The target is a DUF1127 domain-containing protein from an unclassified Shimia, possibly a single domain of it, and the binder is a 125-residue nanobody. The starting design has no dependable placement on the target. All structures here are computed, and every shift in binding is a prediction rather than a measurement.

Target sequence: MAYAANSAPVAAPKASGFSAFIANLAERLRQYRVYRETYNELSALSDRELNDLGLSRSMIRRLAIEASQDA

Starting nanobody: QVQLQESGGGTVQPGGSLKLSCSAAPEITSRIKFVGWFRQAPGQEREFVAGIQRYMGGTYYADSVKGRFTISRDNAMNAVYLQMNSVKAEDTAVYYCAALSGWRPIDDPSSADYWGQGTQVTVSS

Folding the sequences together gives this model.
Amino acid sequence: MAYAANSAPVAAPKASGFSAFIANLAERLRQYRVYRETYNELSALSDRELNDLGLSRSMIRRLAIEASQDA
Amino acid sequence: QVQLQESGGGTVQPGGSLKLSCSAAPEITSRIKFVGWFRQAPGQEREFVAGIQRYMGGTYYADSVKGRFTISRDNAMNAVYLQMNSVKAEDTAVYYCAALSGWRPIDDPSSADYWGQGTQVTVSS
């Protein structure tokens, strides 16, 4: 377990170590879901359908990564 | 509720320039994957003009405006701009901003999830 809340009154403007860990984990899981959804949606399209979106099949992985990182 | 708002329309002489802006409400900005401009002249169907992808920096233009119009955006897709140069009489139309939150054809009006109310552009001497 991360150290609990501060032992000093000096402002630690961040959440406690455990709360920050949980928030970080939740954010990583959200990003993974966005990546997987985007990748799967685009991968299911034909090359013609991708072209209608202005995309090529070679762009799907990078696009899914960018979508996952876009908060 | 207004989720997209166009501005910048007006009267311009042939060969002149005009810049349109489209701003998106904060509650939809994170869902937007593509923003496009469409236009509709009286008695005609709404037609695609230009668009910009949220990812990978892709820009797209109808053949009729390629080389004359430039689309751009801020980093967060809060605002999208259409710079219209060398305008012609046939550019006279109501210009609509449209946003797509899904992976659908970018030049099809039925693909858009959100529309602005439109801004009039009139090219006349």
């Amino acid at each position: 377990m991360a150290y609990a809340a501060n032992s000093a009154p000096v402002a630690a403007p961040k959440a406690s170590g455990f709360s920050a860990f949980i928030a970080n984990l939740a954010e990583r899981l959200r990003q993974y879901r966005v990546y997987r959804e985007t990748y799967n949606e685009l991968s299911a399209l034909s090359d013609r359908e991708l072209n209608d979106l202005g995309l090529s099949r070679s762009m799907i992985r990078r696009l899914a990564i960018e979508a996952s990182q876009d908060a | 509720q207004v989720q997209l708002q166009e501005s910048g329309g007006g009267t311009v002489q042939p060969g002149g320039s005009l810049k349109l802006s489209c701003s998106a409400a904060p509650e939809i900005t994170s869902r937007i994957k593509f923003v496009g401009w469409f236009r509709q002249a009286p008695g005609q169907e709404r037609e695609f003009v230009a668009g910009i992808q949220r990812y990978m920096g892709g820009t797209y233009y109808a053949d009729s405006v390629k080389g004359r119009f430039t689309i751009s955006r801020d980093n967060a897709m809060n605002a999208v701009y259409l710079q219209m140069n060398s305008v012609k009489a046939e550019d006279t139309a109501v210009y609509y901003c449209a946003a797509l939150s899904g992976w659908r054809p970018i030049d099809d009006p039925s693909s858009a999830d959100y529309w602005g109310q439109g801004t009039q552009v009139t090219v006349s001497s």

Numbering runs sequentially along each chain rather than following an antibody scheme, and all edits are in the binder.

## Step 1: R54N

Given R54N in CDR2, predicted binding drops. A long, positive side chain becomes short and neutral, but neither version settles on the target, so no particular contact can be blamed.

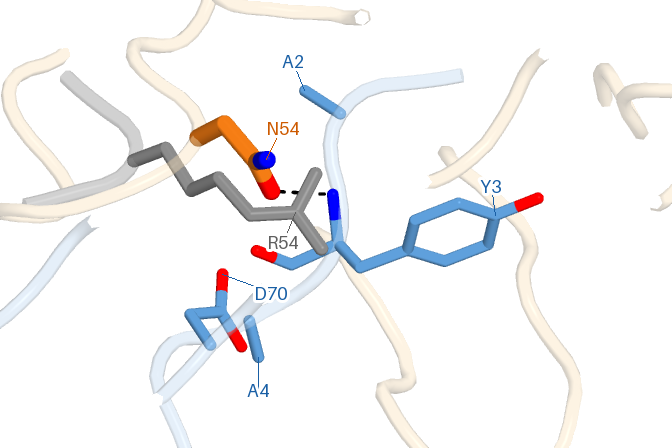
R54N near target A2, Y3, A4 and D70, with the old side chain gray, the new one orange and target residues blue. Here and below, any dashes link polar atoms that lie close in one sampled model; the description keeps to bonds found in a majority of the models.

## Step 2: Y55R

In the Y55R variant, modelled recognition is poorer than in the starting design. This CDR2 position trades an aromatic ring for a flexible cation, and the placement stays too uncertain to interpret.

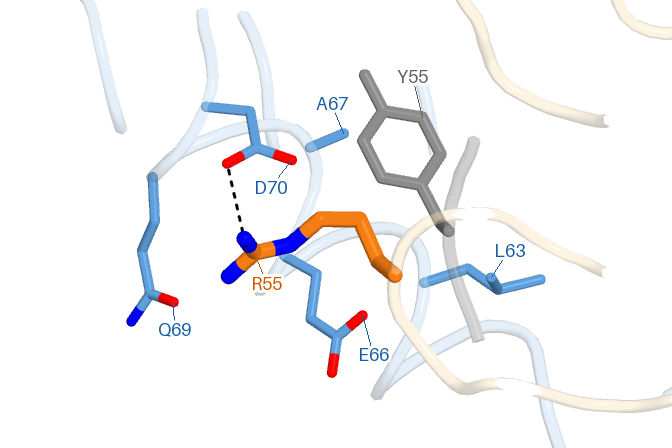
Y55R with target L63, E66, A67, Q69 and D70.

## Step 3: W103L

Next is W103L, in CDR3, and computed binding worsens. Leucine is still hydrophobic but lacks the indole's broad face and hydrogen-bond donor. Without a reliable pose, we cannot tell which matters.

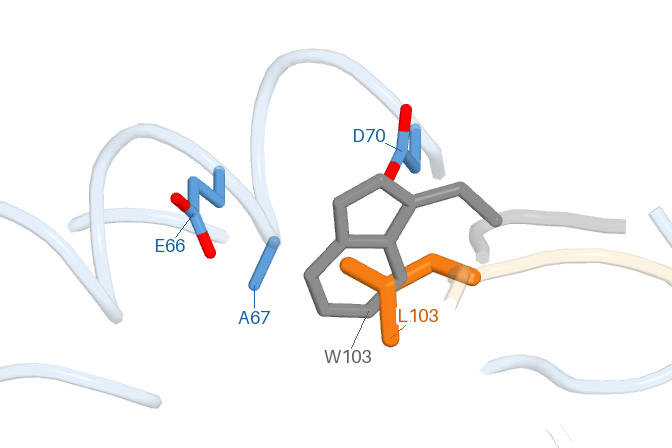
W103L with target E66, A67 and D70, the old binder laid onto the new pose.

## Step 4: R54Q, Y55W, P105Y, I106V

With R54Q and Y55W in CDR2 and P105Y and I106V in CDR3, predicted binding falls. The added aromatic bulk brings no defined interface, and the edits cannot be judged separately. We keep the starting design.

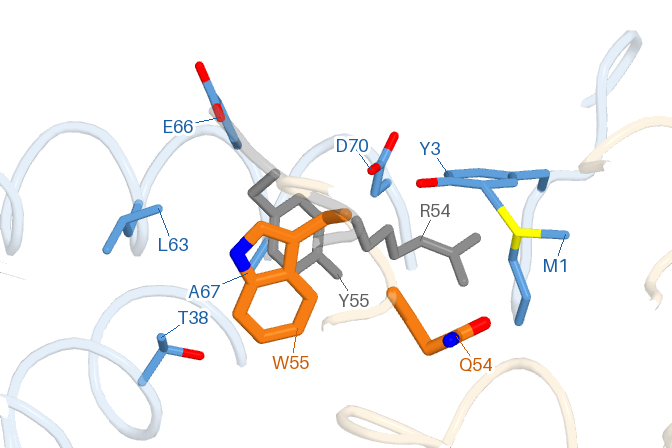
Y55W and R54Q with target residues including Y3, L63, E66 and D70.

## Step 5: R104K

The R104K variant is predicted to recognize the target better than the starting design, and we carry it forward. A credible pose now appears, with this CDR3 lysine just grazing target D52 and L53. The charge is unchanged, so perhaps the slimmer tip is easier to accommodate; such light contact explains little by itself.

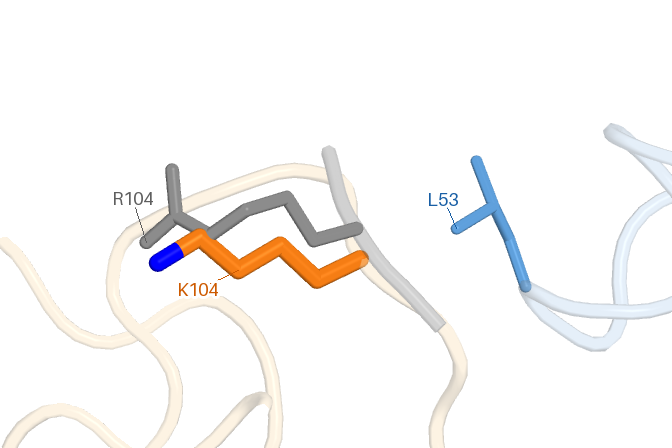
R104K beside target L53.

## Step 6: P105S

For P105S, modelled binding worsens sharply. The CDR3 proline rests against target D52, and with serine the pose is no longer trustworthy. Proline restricts the backbone, which this version of the binder may depend on.

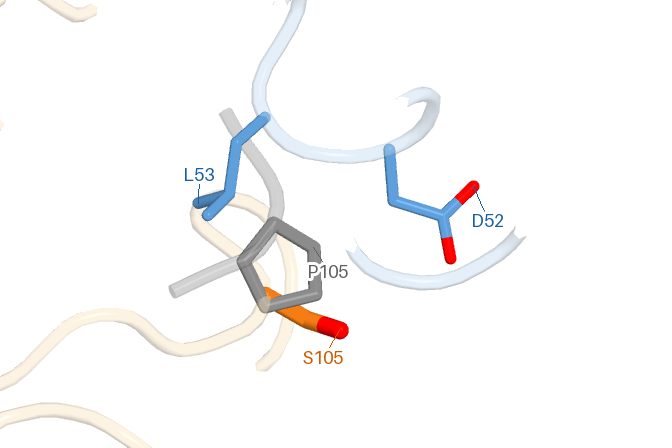
P105S with target D52 and L53.

## Step 7: M56N

Given M56N, predicted binding drops steeply. The CDR2 methionine lies against target M59, R62 and L63, with a backbone hydrogen bond to target E66. Asparagine offers less nonpolar surface, and in this background the binder loses its defined placement.

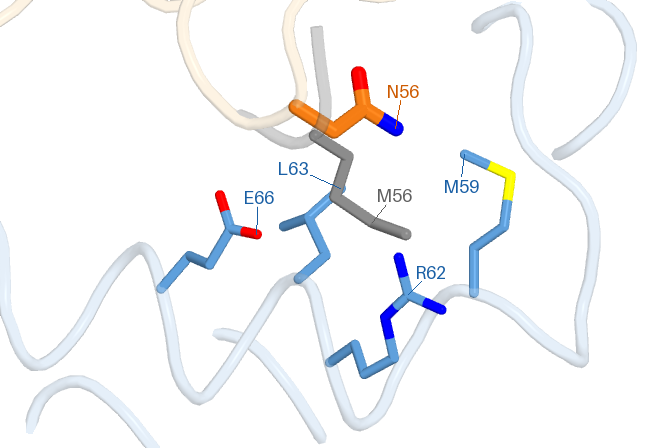
M56N laid onto the earlier design's pose, with target M59, R62, L63 and E66.

## Step 8: G58L

In the G58L variant, computed recognition improves on the best design so far, and the edit stays. Glycine makes no lasting contact, whereas leucine reaches from CDR2 to target M59, a plausible hydrophobic gain. That apparently outweighs what goes: binder M56 leaves target M59, and hydrogen bonds disappear from binder Q53 to the target L53 backbone and from binder Y55 to target D70.

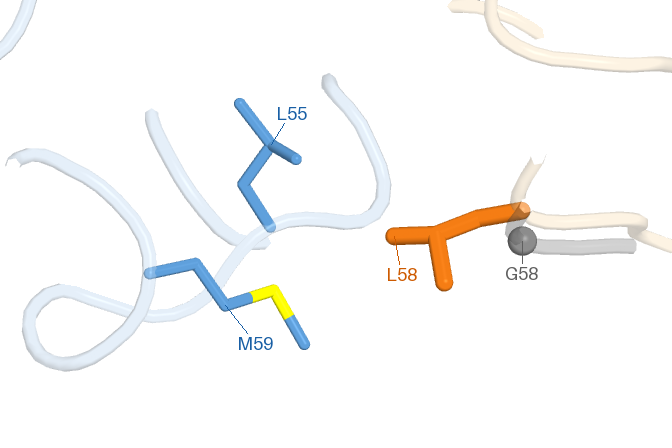
G58L with target L55 and M59.

## Step 9: L58R, Y60F, P105K, I106E

Here L58R, Y60F, P105K and I106E come together, and predicted binding worsens greatly. Beforehand, binder L58 meets target M59, and binder Y60 lies on target G54, hydrogen-bonding to its backbone. Binder P105 touches target D52, while binder I106 pairs backbones with that aspartate and leans on target L53. Three nonpolar residues become charged and the tyrosine loses its hydroxyl; any of these could unsettle the pose.

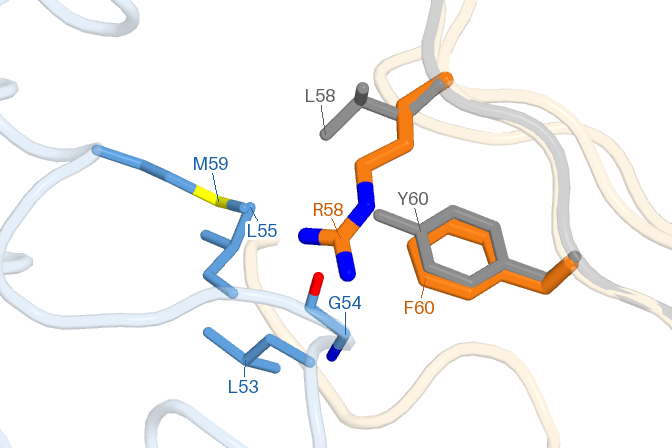
L58R and Y60F laid onto the earlier design's pose, with target L53, G54, L55 and M59.

## Step 10: M56N

With M56N, now alongside binder L58, modelled binding falls a long way. Methionine covers target R62 and L63; asparagine keeps only the leucine. Binder L58 loses target M59, and binder Y60 moves its ring contact and hydrogen bond from target G54 to L53. The pose survives, but with a CDR2 arrangement that seems less favorable here.

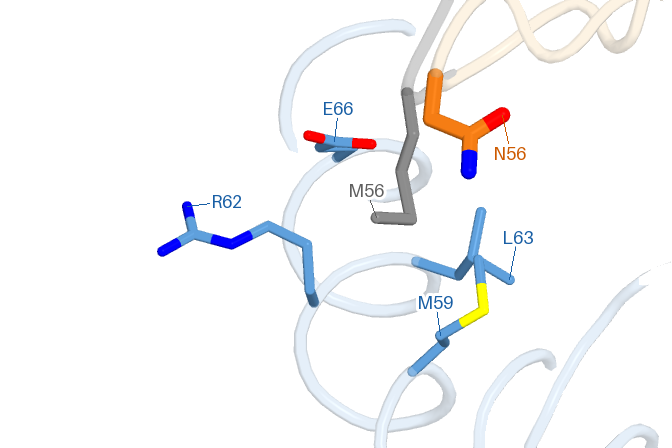
M56N with target M59, R62, L63 and E66.

## Step 11: P105S

In the P105S variant, predicted recognition about equals that of the best design so far, and the edit is not kept. Proline's contact with target D52 gives way to serine brushing target D52 and L53. The difference from step 6 is binder L58, which may steady the complex enough to make proline dispensable.

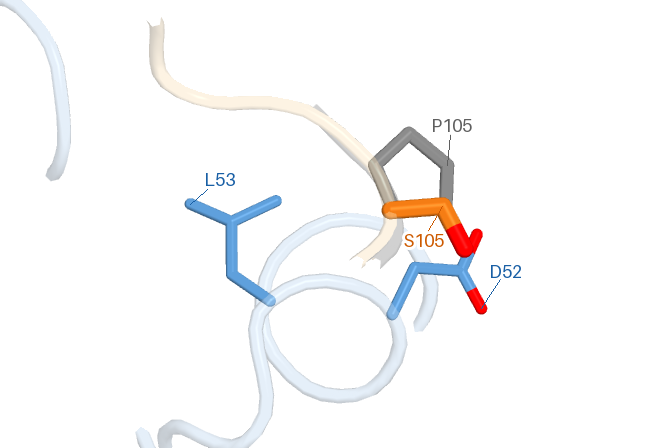
P105S beside target D52 and L53.

## Step 12: R54S, M56R, Y60D, K104R

For R54S, M56R, Y60D and K104R together, computed binding worsens severely. Serine cannot keep binder R54's salt bridge to target D70. Arginine at 56 brings positive charge toward target R62, aspartate removes the ring lying on target G54, and K104R undoes step 5. The pose becomes unreliable, with no single culprit identifiable.

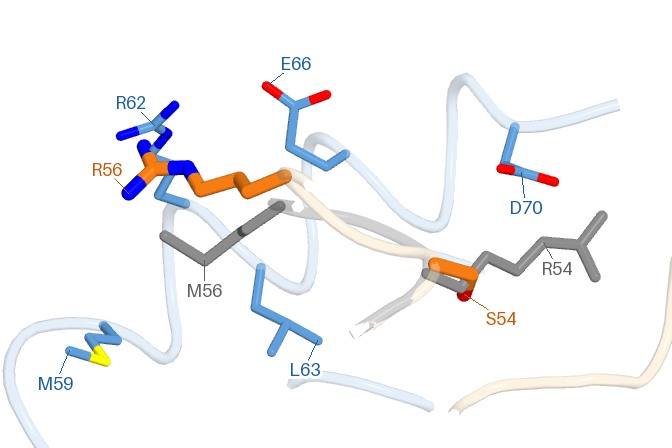
M56R and R54S laid onto the earlier design's pose, with target M59, R62, L63, E66 and D70.

## Step 13: L58I, W103N, K104R, P105A

Given L58I, W103N, K104R and P105A, predicted binding plunges. Binder W103 nestles against target E41, L42, L53 and L63 and hydrogen-bonds to the glutamate, a reach asparagine cannot match. That makes it a natural suspect for the lost pose, but the other edits also alter residues touching target M59, D52 and L53.

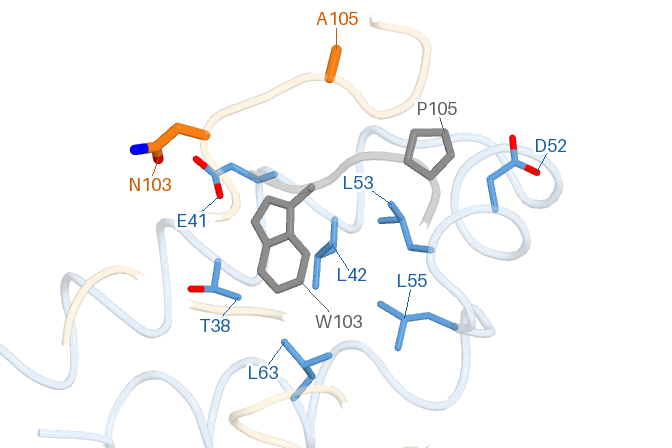
W103N and P105A laid onto the earlier design's pose, with target residues including E41, L42, D52, L53 and L63.

## Step 14: A112V

In the A112V variant, modelled recognition is poorer than in the best design so far. Neither residue at this CDR3 position holds a contact with the target, so the interface offers no explanation.

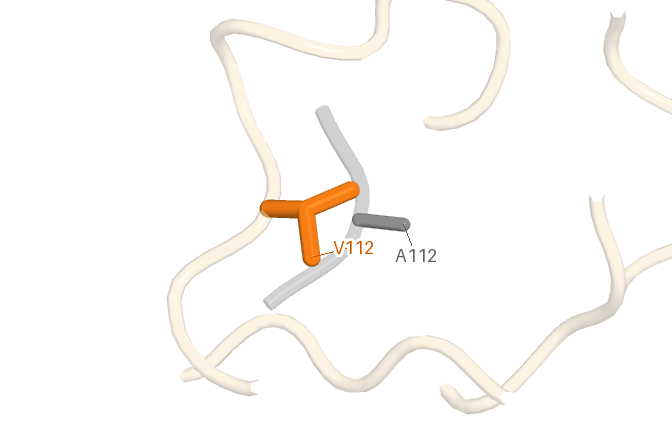
A112V, with no target residue close enough to be drawn.

## Step 15: M56N, S111N

Now M56N is paired with S111N in CDR3, and predicted binding improves; both are kept. As in step 10, asparagine 56 retains only target L63, binder Y60 shifts to target L53, and binder L58 leaves target M59, though this time it settles on target G54. Since M56N alone does badly in the same background, S111N makes the difference. Position 111 has no steady target contact before or after, so its effect is presumably indirect.

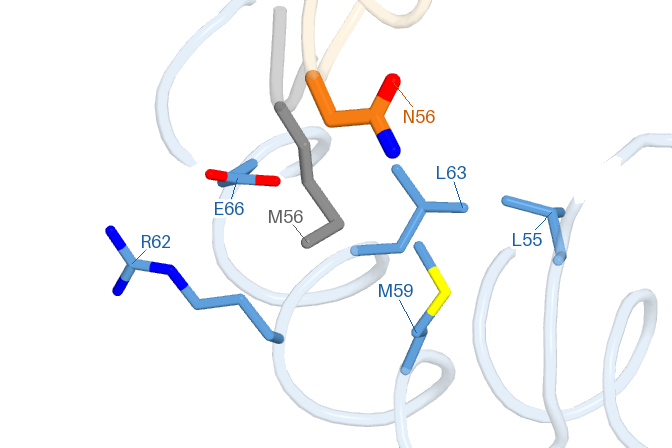
M56N with target L55, M59, R62, L63 and E66.

## Step 16: P105S, D107R

With P105S and D107R, computed binding stays about level, and neither is adopted. Proline by now only skims target D52 and L53, and serine skims just the leucine. The charge reversal at CDR3 position 107 finds no lasting partner on the target.

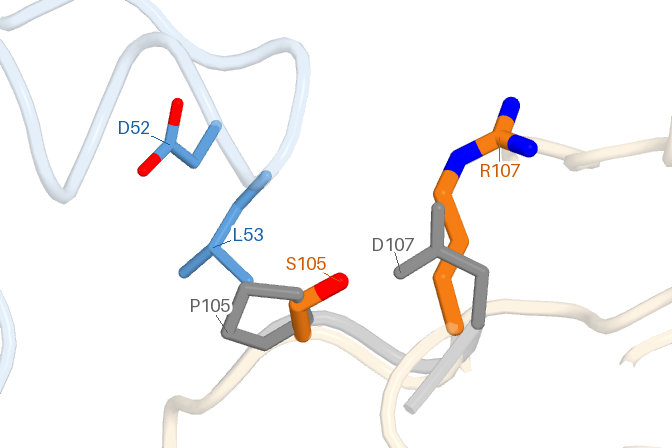
P105S and D107R with target D52 and L53.

## Step 17: L100V, S101T, P105S, D107R

In the variant combining L100V, S101T, P105S and D107R, predicted recognition surpasses the best design so far, and all four go forward. Position 105 still grazes target D52 and L53, and the others make no steady contact before or after. Comparison with step 16 points to L100V and S101T, singly or together. Both introduce beta-branched side chains, which might help shape CDR3.

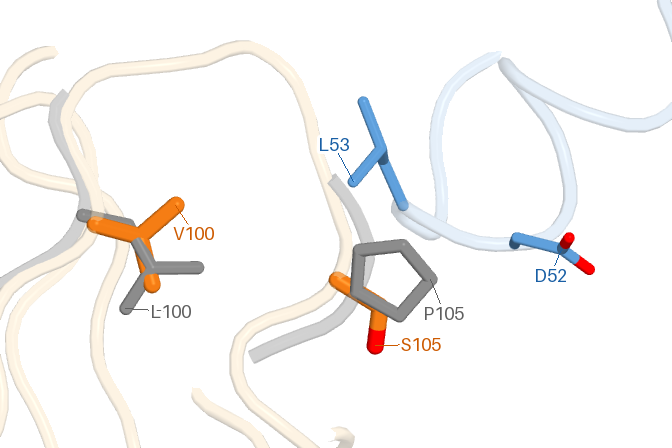
P105S and L100V with target D52 and L53.

## Step 18: Q53V, R54M, N56K, L58T

For the CDR2 edits Q53V, R54M, N56K and L58T, modelled binding worsens markedly. Methionine cannot form the salt bridge to target D70. The other edits alter binder Q53 and N56, both beside target L63, and shorten binder L58 over target G54. The placement becomes uncertain, and the blame cannot be divided.

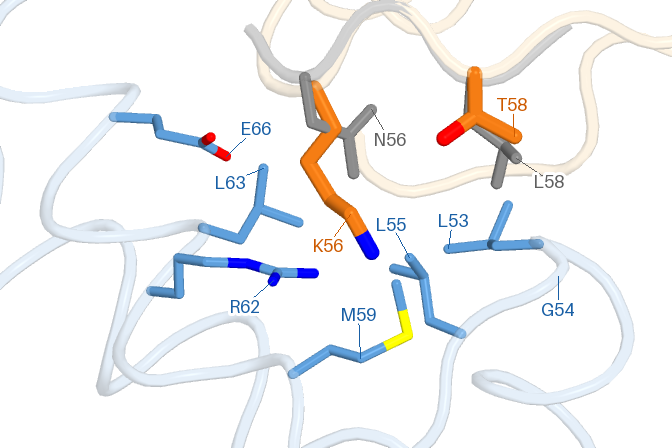
N56K and L58T laid onto the earlier design's pose, with target residues including G54, M59, R62 and L63.

## Step 19: F34N

Given F34N in CDR1, predicted binding drops heavily. Phenylalanine sits against target L53, while asparagine holds no contact, and binder Y55 also loses target L63. The ring probably both covers the leucine and supports the neighboring CDR2.

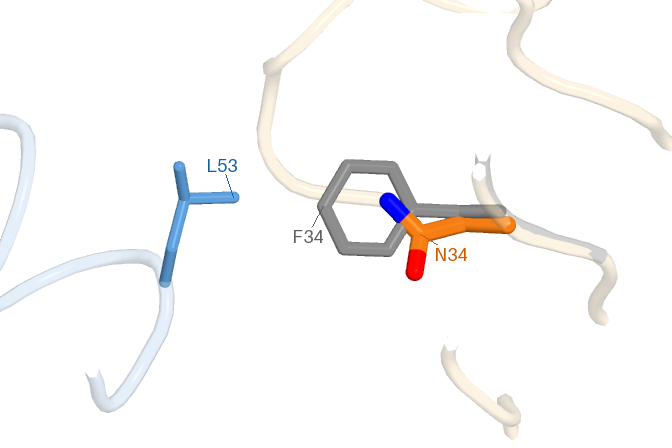
F34N beside target L53.

## What this target wants

The best design overall comes from step 17, carrying M56N, G58L, L100V, S101T, R104K, P105S, D107R and S111N. Its interface is confidently modelled, and its predicted binding is far better than the starting design's.

Final nanobody: QVQLQESGGGTVQPGGSLKLSCSAAPEITSRIKFVGWFRQAPGQEREFVAGIQRYNGLTYYADSVKGRFTISRDNAMNAVYLQMNSVKAEDTAVYYCAAVTGWKSIRDPSNADYWGQGTQVTVSS

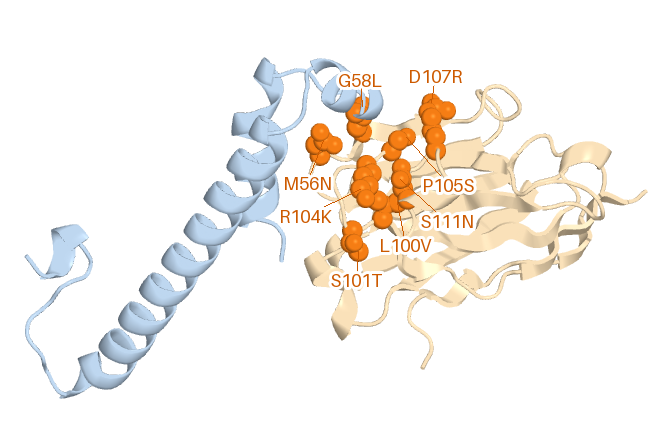
The whole final complex, with the target pale blue, the binder pale orange and side chains that differ from the start as orange spheres.

The predictions favor aromatic cover for two target leucines, L53 in a loop and L63 in a helix. Binder W103 spans both, also meeting target L42 and hydrogen-bonding to target E41. Binder F34 and Y60 join it on target L53, the tyrosine hydrogen-bonding to the backbone. Binder Y55 lies along target L63, E66, A67 and D70, and binder R54 supplies the positive partner for that aspartate.

Around this core, the models prefer leucine at binder position 58, over target G54, and lysine rather than arginine at 104. Asparagine at 56, against target L63, is favored only with S111N, and serine at 105 is tolerated only in designs carrying G58L. CDR3 positions away from the target also matter.

The predictions argue against trading the aromatics for small polar residues, removing the charge at binder position 54, or adding charge over the target's nonpolar patches, although much of that evidence comes from grouped edits or uncertain poses.